Client: My target is a Rap1a immunity protein domain-containing protein, with this sequence: MPVSPHLPRALLFGAALIATSALPGHAQPAPPENWPAIKCERYTKAYGEALSKLGRKGLSPDFLDAHQAFLASGCSIKGEVCPRSAEELNLANVMVVMGMNQGMASTFMPFACPKR

My starting design is this nanobody: QVQLVESGGGLVQAGGSLRLSCAASGRTFSDDPMGWFRQAPGKEREFVAAIVGSDGGTYYADSVKGRFTISRDNAKNTVYLQMNSLKPEDTAVYYCAALGVEPGSGSGYVFLDYWGQGTQVTVSS

In silico complex, binder last:
């Protein structure tokens, strides 16, 4: 009996082809060409989910307005969303985690406070 | 000096369980986000799980939801990853990380970006 009862075994035996194609080792896929826009779309969805789970208690109008401006800019205006309350800081940290879960670097995040 | 030290990795058969620990020293992380990432050979490091503050909750990659549980023991400054129903695809080096945003001194914010050295998890079929 053949050894292809499972499945994706078919593909595997592309595995035998592997020996012929084993020239390069560990190539990683490139990011999509429109990656900045995809990141912003994923971030925006994650933000909506975070607000739904955490609620708006303790989120100041200034924080919410600044975050909305970041989103409206296509996630391009950074460094102007300043978390000050415990709830704002918690939301910022949730967004860092959710963004990294979606493949974003920490430098994508908009959180910073103005210098005195 | 801040250190994160992972332990609890090893070889386990598919379907088995492991519990990883991440002991932190040099600072208290009780309110900071802590998480686990993993990297298999030839792949980019990927997010696994995180725990955020006292009411920020827990977050999981889709590939581990329902099988892995992150928890924190603030008295020990330690984060855990309970891994159940392990699959060969879970084979990787697992890294603990302390991530997030903290208020800086003065006017700025600082991203926390501390990483452990990793612990190997190998799941055999």
């Amino acid at each position: 009996m053949p050894v292809s009862p499972h499945l994706p075994r078919a593909l595997l035996f592309g595995a035998a082809l592997i020996a012929t194609s084993a020239l390069p080792g560990h190539a990683q896929p490139a990011p999509p060409e429109n990656w900045p826009a995809i990141k912003c779309e994923r971030y925006t969805k994650a933000y909506g989910e975070a607000l739904s789970k955490l609620g708006r208690k303790g989120l100041s109008p200034d924080f919410l307005d600044a975050h909305q401006a970041f989103l409206a800019s296509g996630c391009s205006i950074k460094g102007e969303v300043c978390p000050r309350s415990a709830e704002e800081l918690n939301l910022a940290n949730v967004m860092v985690v959710m963004g990294m879960n979606q493949g974003m670097a920490s430098t994508f995040m908009p959180f910073a406070c103005p210098k005195r | 000096q801040v250190q994160l030290v992972e332990s609890g990795g090893g070889l386990v058969q598919a379907g088995g369980s492991l519990r990883l620990s991440c002991a932190a020293s040099g600072r208290t992380f009780s309110d900071d986000p802590m998480g686990w990432f993993r990297q298999a050979p030839g792949k980019e490091r990927e997010f696994v799980a995180a725990i955020v503050g006292s009411d920020g909750g827990t977050y999981y990659a889709d590939s581990v939801k329902g099988r892995f549980t992150i928890s924190r023991d603030n008295a020990k400054n330690t984060v855990y990853l309970q891994m159940n129903s392990l699959k060969p695809e879970d084979t990787a080096v697992y890294y603990c990380a302390a991530l997030g945003v903290e208020p800086g001194s003065g006017s700025g914010y600082v991203f926390l970006d501390y990483w452990g050295q990793g612990t190997q998890v190998t799941v055999s079929s």

How does it sit on the target?

Consultant: It lies across a largely hydrophobic helix. In the binder's CDR2, Ala50, Val52 and Tyr59 gather around target Val97, while Pro33 in CDR1 rests against target Asn93. Framework residues Phe37, Glu44 and Phe47 also touch the target. In CDR3, Leu99 meets target Met100, the Val101 backbone hydrogen-bonds to target Asn93, and Ser107 and Tyr109 reach the target's loops.

All structures and binding outcomes here come from computation, not experiment. Numbering runs sequentially along each chain rather than by an antibody scheme. Each round mutates the baseline, the best binder so far.

Client: Does p.Val101Asn tend to improve or spoil binding?

Consultant: It tends to spoil predicted binding. Valine's backbone bonds to target Asn93, but the variant has no reliable pose. Asparagine offers the same backbone groups, so valine's compact, branched side chain may help position them.

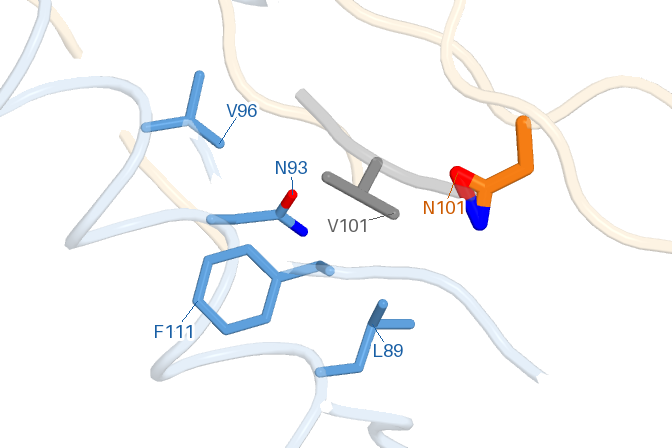
Binder p.Val101Asn is overlaid on the baseline pose near target Asn93 and Val96, with the old side chain gray, the new one orange and target residues blue. Only one of the repeated predictions is pictured each time, with dashes for its possible hydrogen bonds; the discussion ignores those that don't recur across predictions.

Client: Is binding diminished with p.Tyr59His?

Consultant: No, it is predicted to be about the same, so the baseline stays. Tyrosine lies against target Val94, Val97 and Met98, whereas histidine keeps only Val97. A smaller ring seems to suffice.

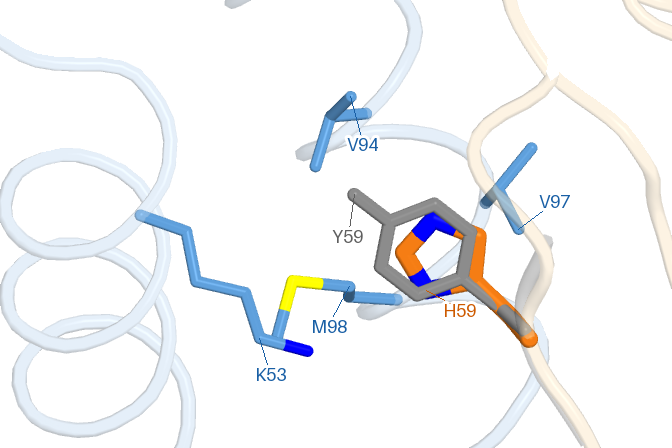
Binder p.Tyr59His is shown with target Lys53, Val94, Val97 and Met98.

Client: If p.Ser107Asp were made, would binding suffer?

Consultant: No, it is expected to hold steady. Serine leans on target Lys115, while aspartate only grazes target Cys113, Lys115 and Arg116, and binder Phe111 loses target Met109. Placing a negative charge near positive ones brings no evident gain, and the mutation is not kept.

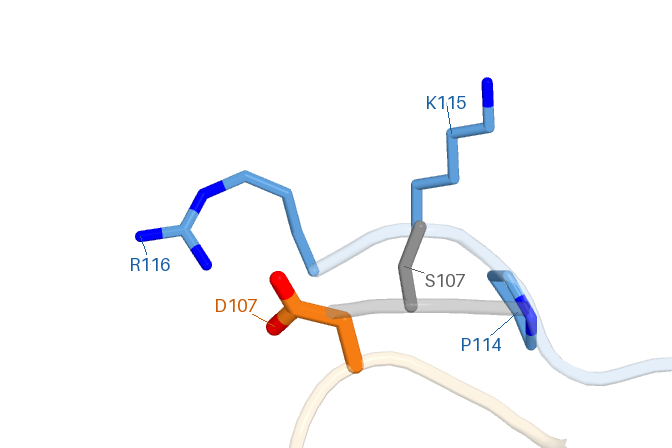
Binder p.Ser107Asp appears beside target Pro114, Lys115 and Arg116.

Client: What happens to binding with p.Gly100Glu?

Consultant: Predicted binding drops sharply. Glycine just brushes target Asn93 and Val96, and with glutamate the binder has no dependable placement. There may be little room for a side chain so near the helix.

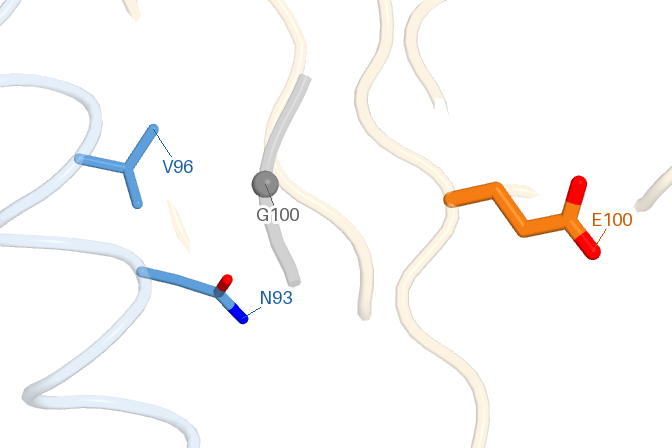
Binder p.Gly100Glu is overlaid on the baseline pose beside target Asn93 and Val96.

Client: Does p.Val101Tyr help or harm binding?

Consultant: It harms computed binding. No trustworthy pose emerges to show whether the backbone bond to target Asn93 survives. A large aromatic side chain apparently supports this loop no better than a small amide does.

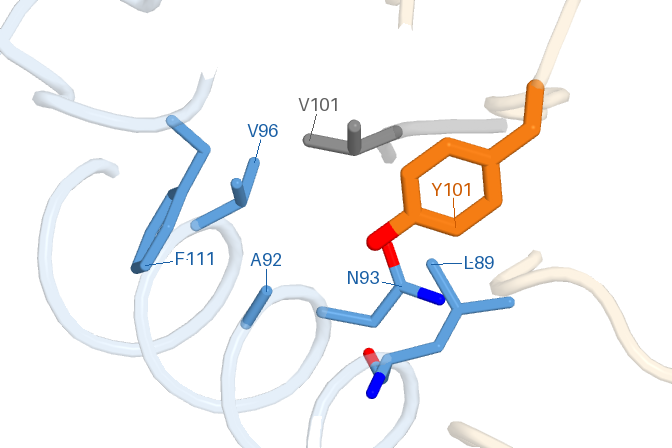
Binder p.Val101Tyr is overlaid on the baseline pose near target Leu89, Asn93 and Phe111.

Client: Does p.Asp55Glu diminish binding?

Consultant: No, modelled binding is about level, and the baseline stands. This CDR2 aspartate has no consistent target partner, and the longer glutamate merely skims target Leu54 and Asn90. Binder Tyr109 also picks up target Ala112. Position 55 looks peripheral.

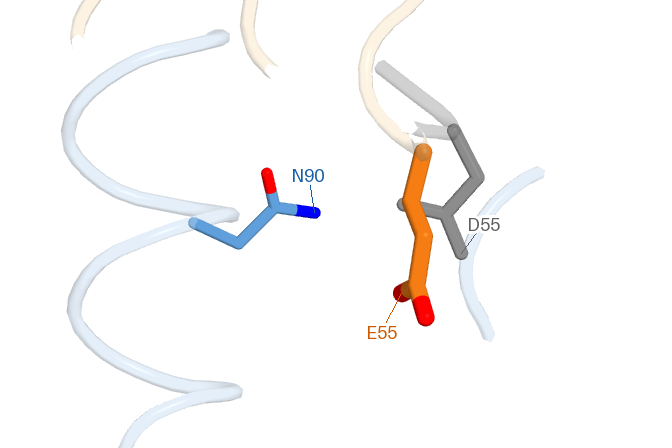
Binder p.Asp55Glu is shown in the variant's pose with target Asn90.

Client: Would binding suffer with p.Pro33Phe?

Consultant: Yes, it is predicted to suffer badly. Proline fits against target Asn93, while the phenylalanine variant cannot be placed with confidence. Its bulky ring may crowd the helix, or CDR1 may need proline's rigidity.

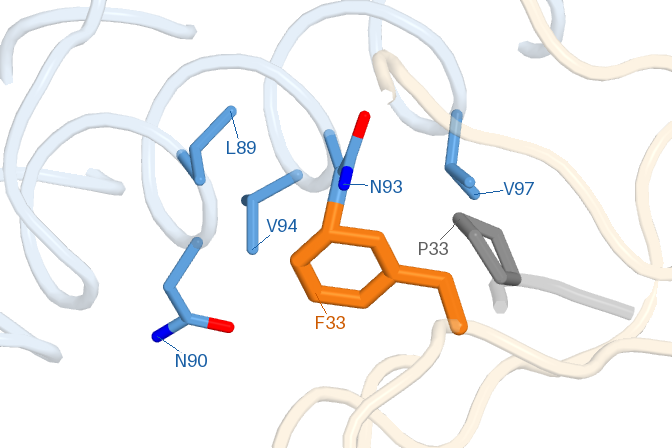
Binder p.Pro33Phe appears with target Leu89, Asn90, Asn93, Val94 and Val97.

Client: What does p.Pro33Gln do to binding?

Consultant: Predicted binding goes down, though less than with phenylalanine. Proline's contact with target Asn93 again gives way to an uncertain pose. Since a flexible polar residue also loses, proline's small, rigid ring probably matters.

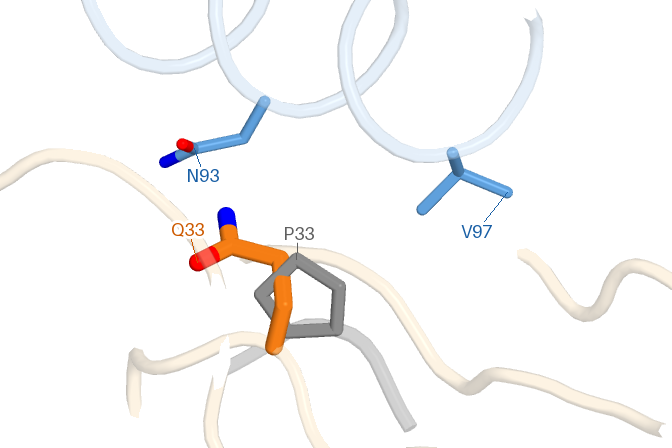
Binder p.Pro33Gln is drawn beside target Asn93 and Val97.

Client: Is p.Val52Thr likely to improve binding or spoil it?

Consultant: It is expected to spoil it. Valine nestles against target Asn93, Val94 and Val97, and the variant has no convincing pose. Threonine has nearly the same shape but swaps a methyl for a hydroxyl, which suggests that polarity is unwelcome beside those two target valines.

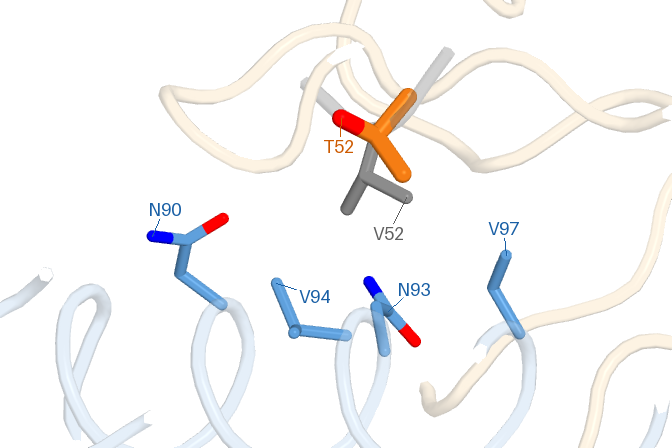
Binder p.Val52Thr is shown with target Asn90, Asn93, Val94 and Val97.

Client: Is binding diminished in the p.Tyr109Leu variant?

Consultant: No, predicted binding is enhanced, and this becomes the baseline. Tyrosine hydrogen-bonds to the backbone of target Pro83 and touches target Pro83, Leu89 and Cys113. Leucine gives up the bond and Leu89, keeps Pro83 and Cys113, and adds target Phe111 and Ala112. A better fit to this nonpolar patch plausibly outweighs the lost bond.

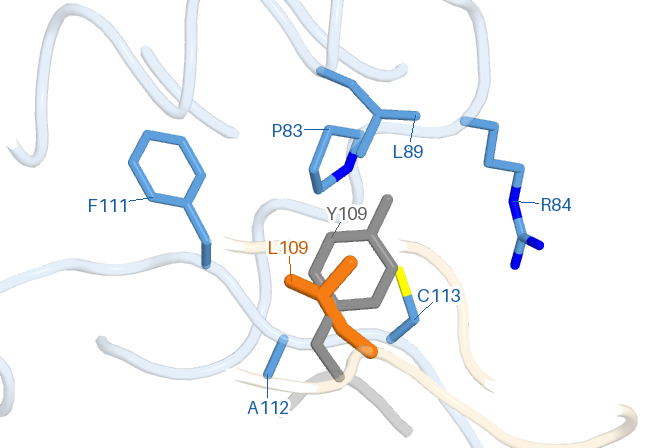
Binder p.Tyr109Leu appears among target Pro83, Leu89, Phe111, Ala112 and Cys113.

Client: If p.Gly100Arg were added to that baseline, would binding suffer?

Consultant: Yes, computed binding suffers severely. Glycine's light touch on target Asn93 and Val96 is replaced by no credible pose. Both charges now fare poorly here, which points to size or backbone shape as the problem.

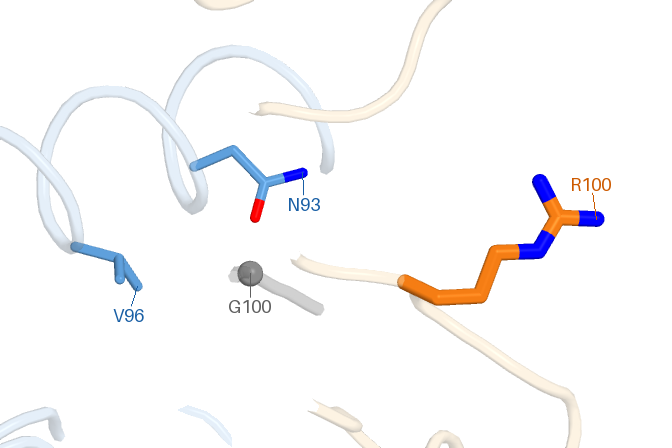
Binder p.Gly100Arg is overlaid on the baseline pose near target Asn93 and Val96.

Client: What happens with p.Tyr59Asp?

Consultant: Binding is predicted to fall steeply. Tyrosine covers target Val94, Val97 and Met98, but the aspartate variant has no reliable placement. Given that histidine is tolerated, the likely trouble is trading a ring for a short, charged group against a greasy surface.

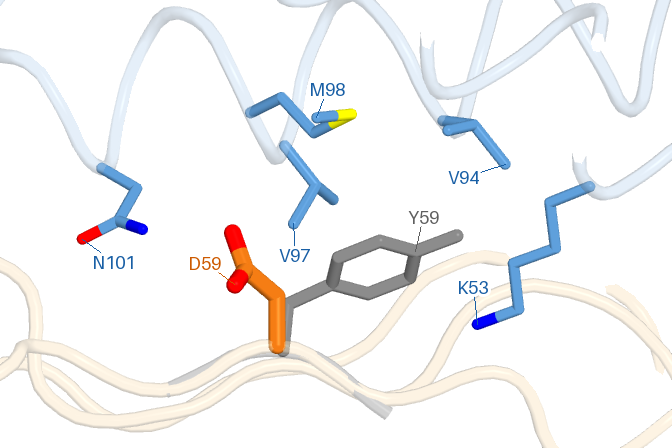
Binder p.Tyr59Asp is overlaid on the baseline pose near target Lys53, Val94, Val97 and Met98.

Client: Does p.Ser107Gly tend to improve or spoil binding?

Consultant: It tends to improve predicted binding, and it joins Leu109 in the baseline. By this round serine only brushes target Pro114 and Lys115, and glycine is just as light on target Cys113 and Pro114. However, binder Phe111 gains contact with the target's own Phe111. Glycine's flexibility may let CDR3 settle more favorably.

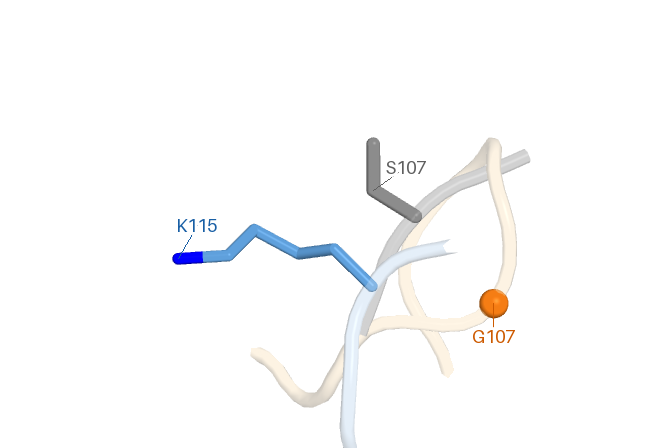
Binder p.Ser107Gly is drawn beside target Lys115.

Client: Is binding reduced with p.Gly100Met?

Consultant: Yes, modelled binding is greatly reduced. Glycine grazes target Asn93 and Val96, methionine only Asn93, and binder Phe111 loses target Met109 and Phe111. Even an uncharged side chain is costly, so the loop probably needs glycine's small size or backbone freedom.

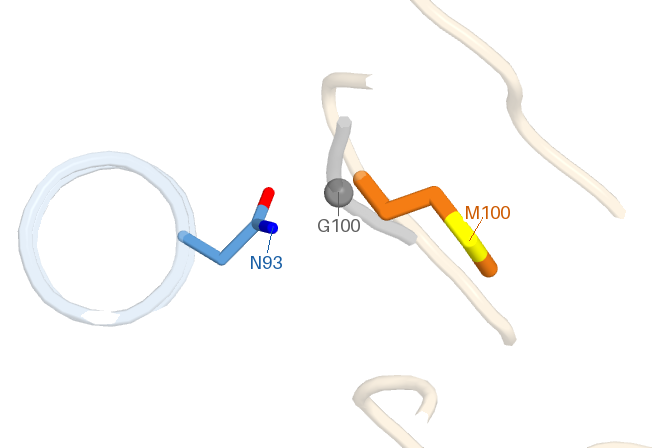
Binder p.Gly100Met is shown in the variant's pose with target Asn93.

Client: Would p.Leu99Phe make binding suffer?

Consultant: No, binding is actually predicted to improve, and the mutation is carried forward with Gly107 and Leu109. Leucine contacts only target Met100, while phenylalanine spans target Val96, Val97 and Met100. The broader ring presumably buries more of the helix's hydrophobic face.

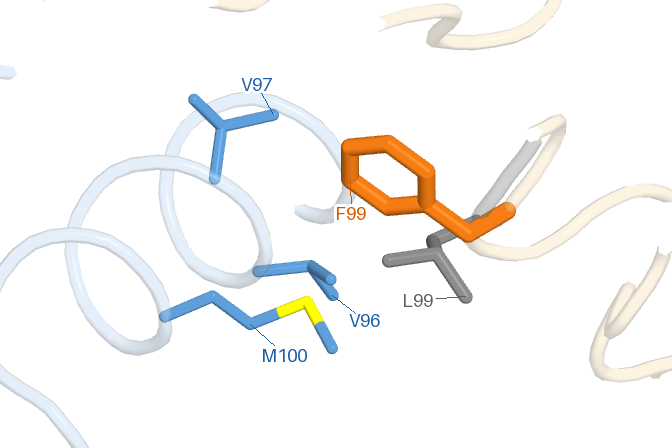
Binder p.Leu99Phe appears with target Val96, Val97 and Met100.

Client: What happens to binding with p.Val101Leu?

Consultant: It is expected to go down a long way. Leucine touches target Pro83 and binder Phe111 gains target Val96, but the backbone bond to target Asn93 disappears. Hydrophobicity alone seems insufficient. Valine branches closer to the backbone, which may hold the loop in position for that bond.

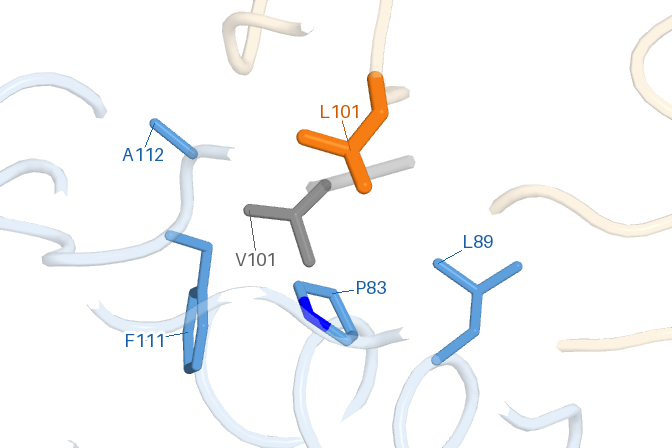
Binder p.Val101Leu is shown in the variant's pose with target Pro83, Leu89, Phe111 and Ala112.

Client: Does p.Val101Phe strengthen or weaken binding?

Consultant: It weakens predicted binding. The ring reaches target Pro83, Leu89 and Phe111, but the bond to target Asn93 goes and the binder shifts. Binder Leu109 gains a backbone-to-backbone hydrogen bond with target Cys113, binder Asp113 bonds to target Ser106, and binder Phe111 meets target Val96.

In exchange, binder Tyr60 loses its backbone bond to target Asn101, binder Phe99 leaves target Val97, and binder Pro103 leaves target Leu89. The new contacts apparently cannot repay those losses along the helix.

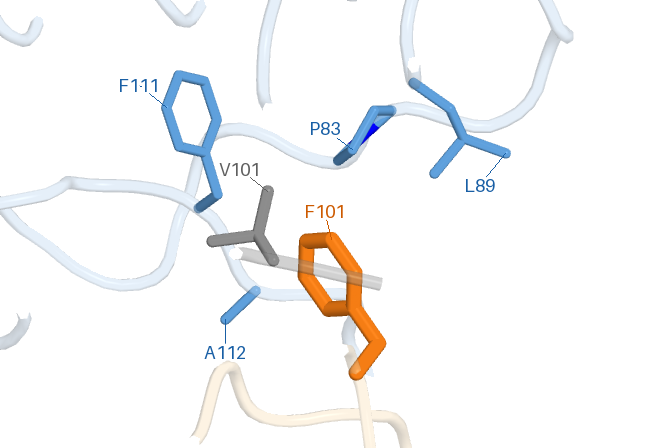
Binder p.Val101Phe is shown in the variant's pose with target Pro83, Leu89, Phe111 and Ala112.

Client: Is binding diminished with p.Asp31Ser?

Consultant: No, it is computed to stay about the same, so the baseline keeps aspartate. This CDR1 residue only skims target Asn93, and serine makes no lasting contact, so there seems little to lose.

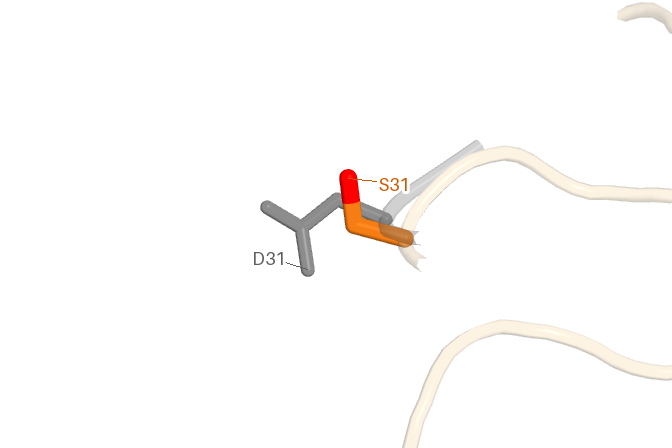
Binder p.Asp31Ser is shown with no target residue near enough to draw.

Client: Which design comes out best overall?

Consultant: The one combining p.Leu99Phe, p.Ser107Gly and p.Tyr109Leu. It is predicted to bind far better than the start, with a confidently modelled interface. Its sequence is: QVQLVESGGGLVQAGGSLRLSCAASGRTFSDDPMGWFRQAPGKEREFVAAIVGSDGGTYYADSVKGRFTISRDNAKNTVYLQMNSLKPEDTAVYYCAAFGVEPGSGGGLVFLDYWGQGTQVTVSS

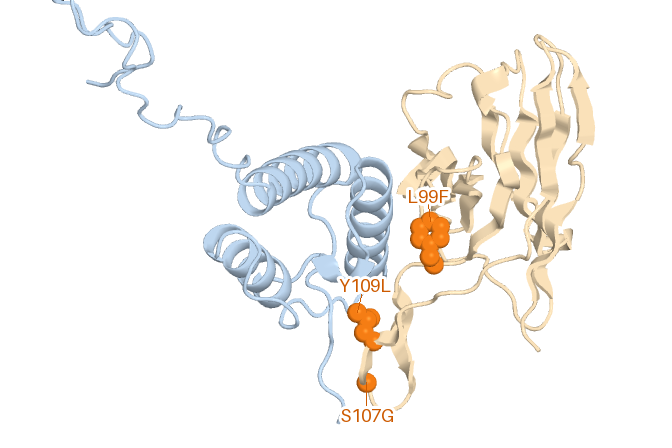
The final complex has the target in pale blue and the binder in pale orange, with side chains that differ from the start as orange spheres.

Client: What does this target want from a binder?

Consultant: The predictions favor hydrophobic cover for the helix around target Val97, supplied by binder Phe47, Ala50, Val52 and an aromatic Phe99. They favor a ring at binder position 59, where histidine is tolerated and tyrosine, in the final design, also hydrogen-bonds to target Lys53. At binder position 109, leucine suits the nonpolar loop patch better than tyrosine.

They also favor residues that seem to shape the binder's loops: rigid Pro33, compact Val101 and glycines at 100 and 107. Backbone hydrogen bonds link binder Val101 to target Asn93, binder Tyr60 to target Asn101, and binder Gly106 to target Arg116.

On the binder, the predictions argue against long side chains at 100, replacing Pro33 or Val101, a hydroxyl at 52 and a negative charge at 59. The mutations at peripheral positions 31 and 55 make little predicted difference.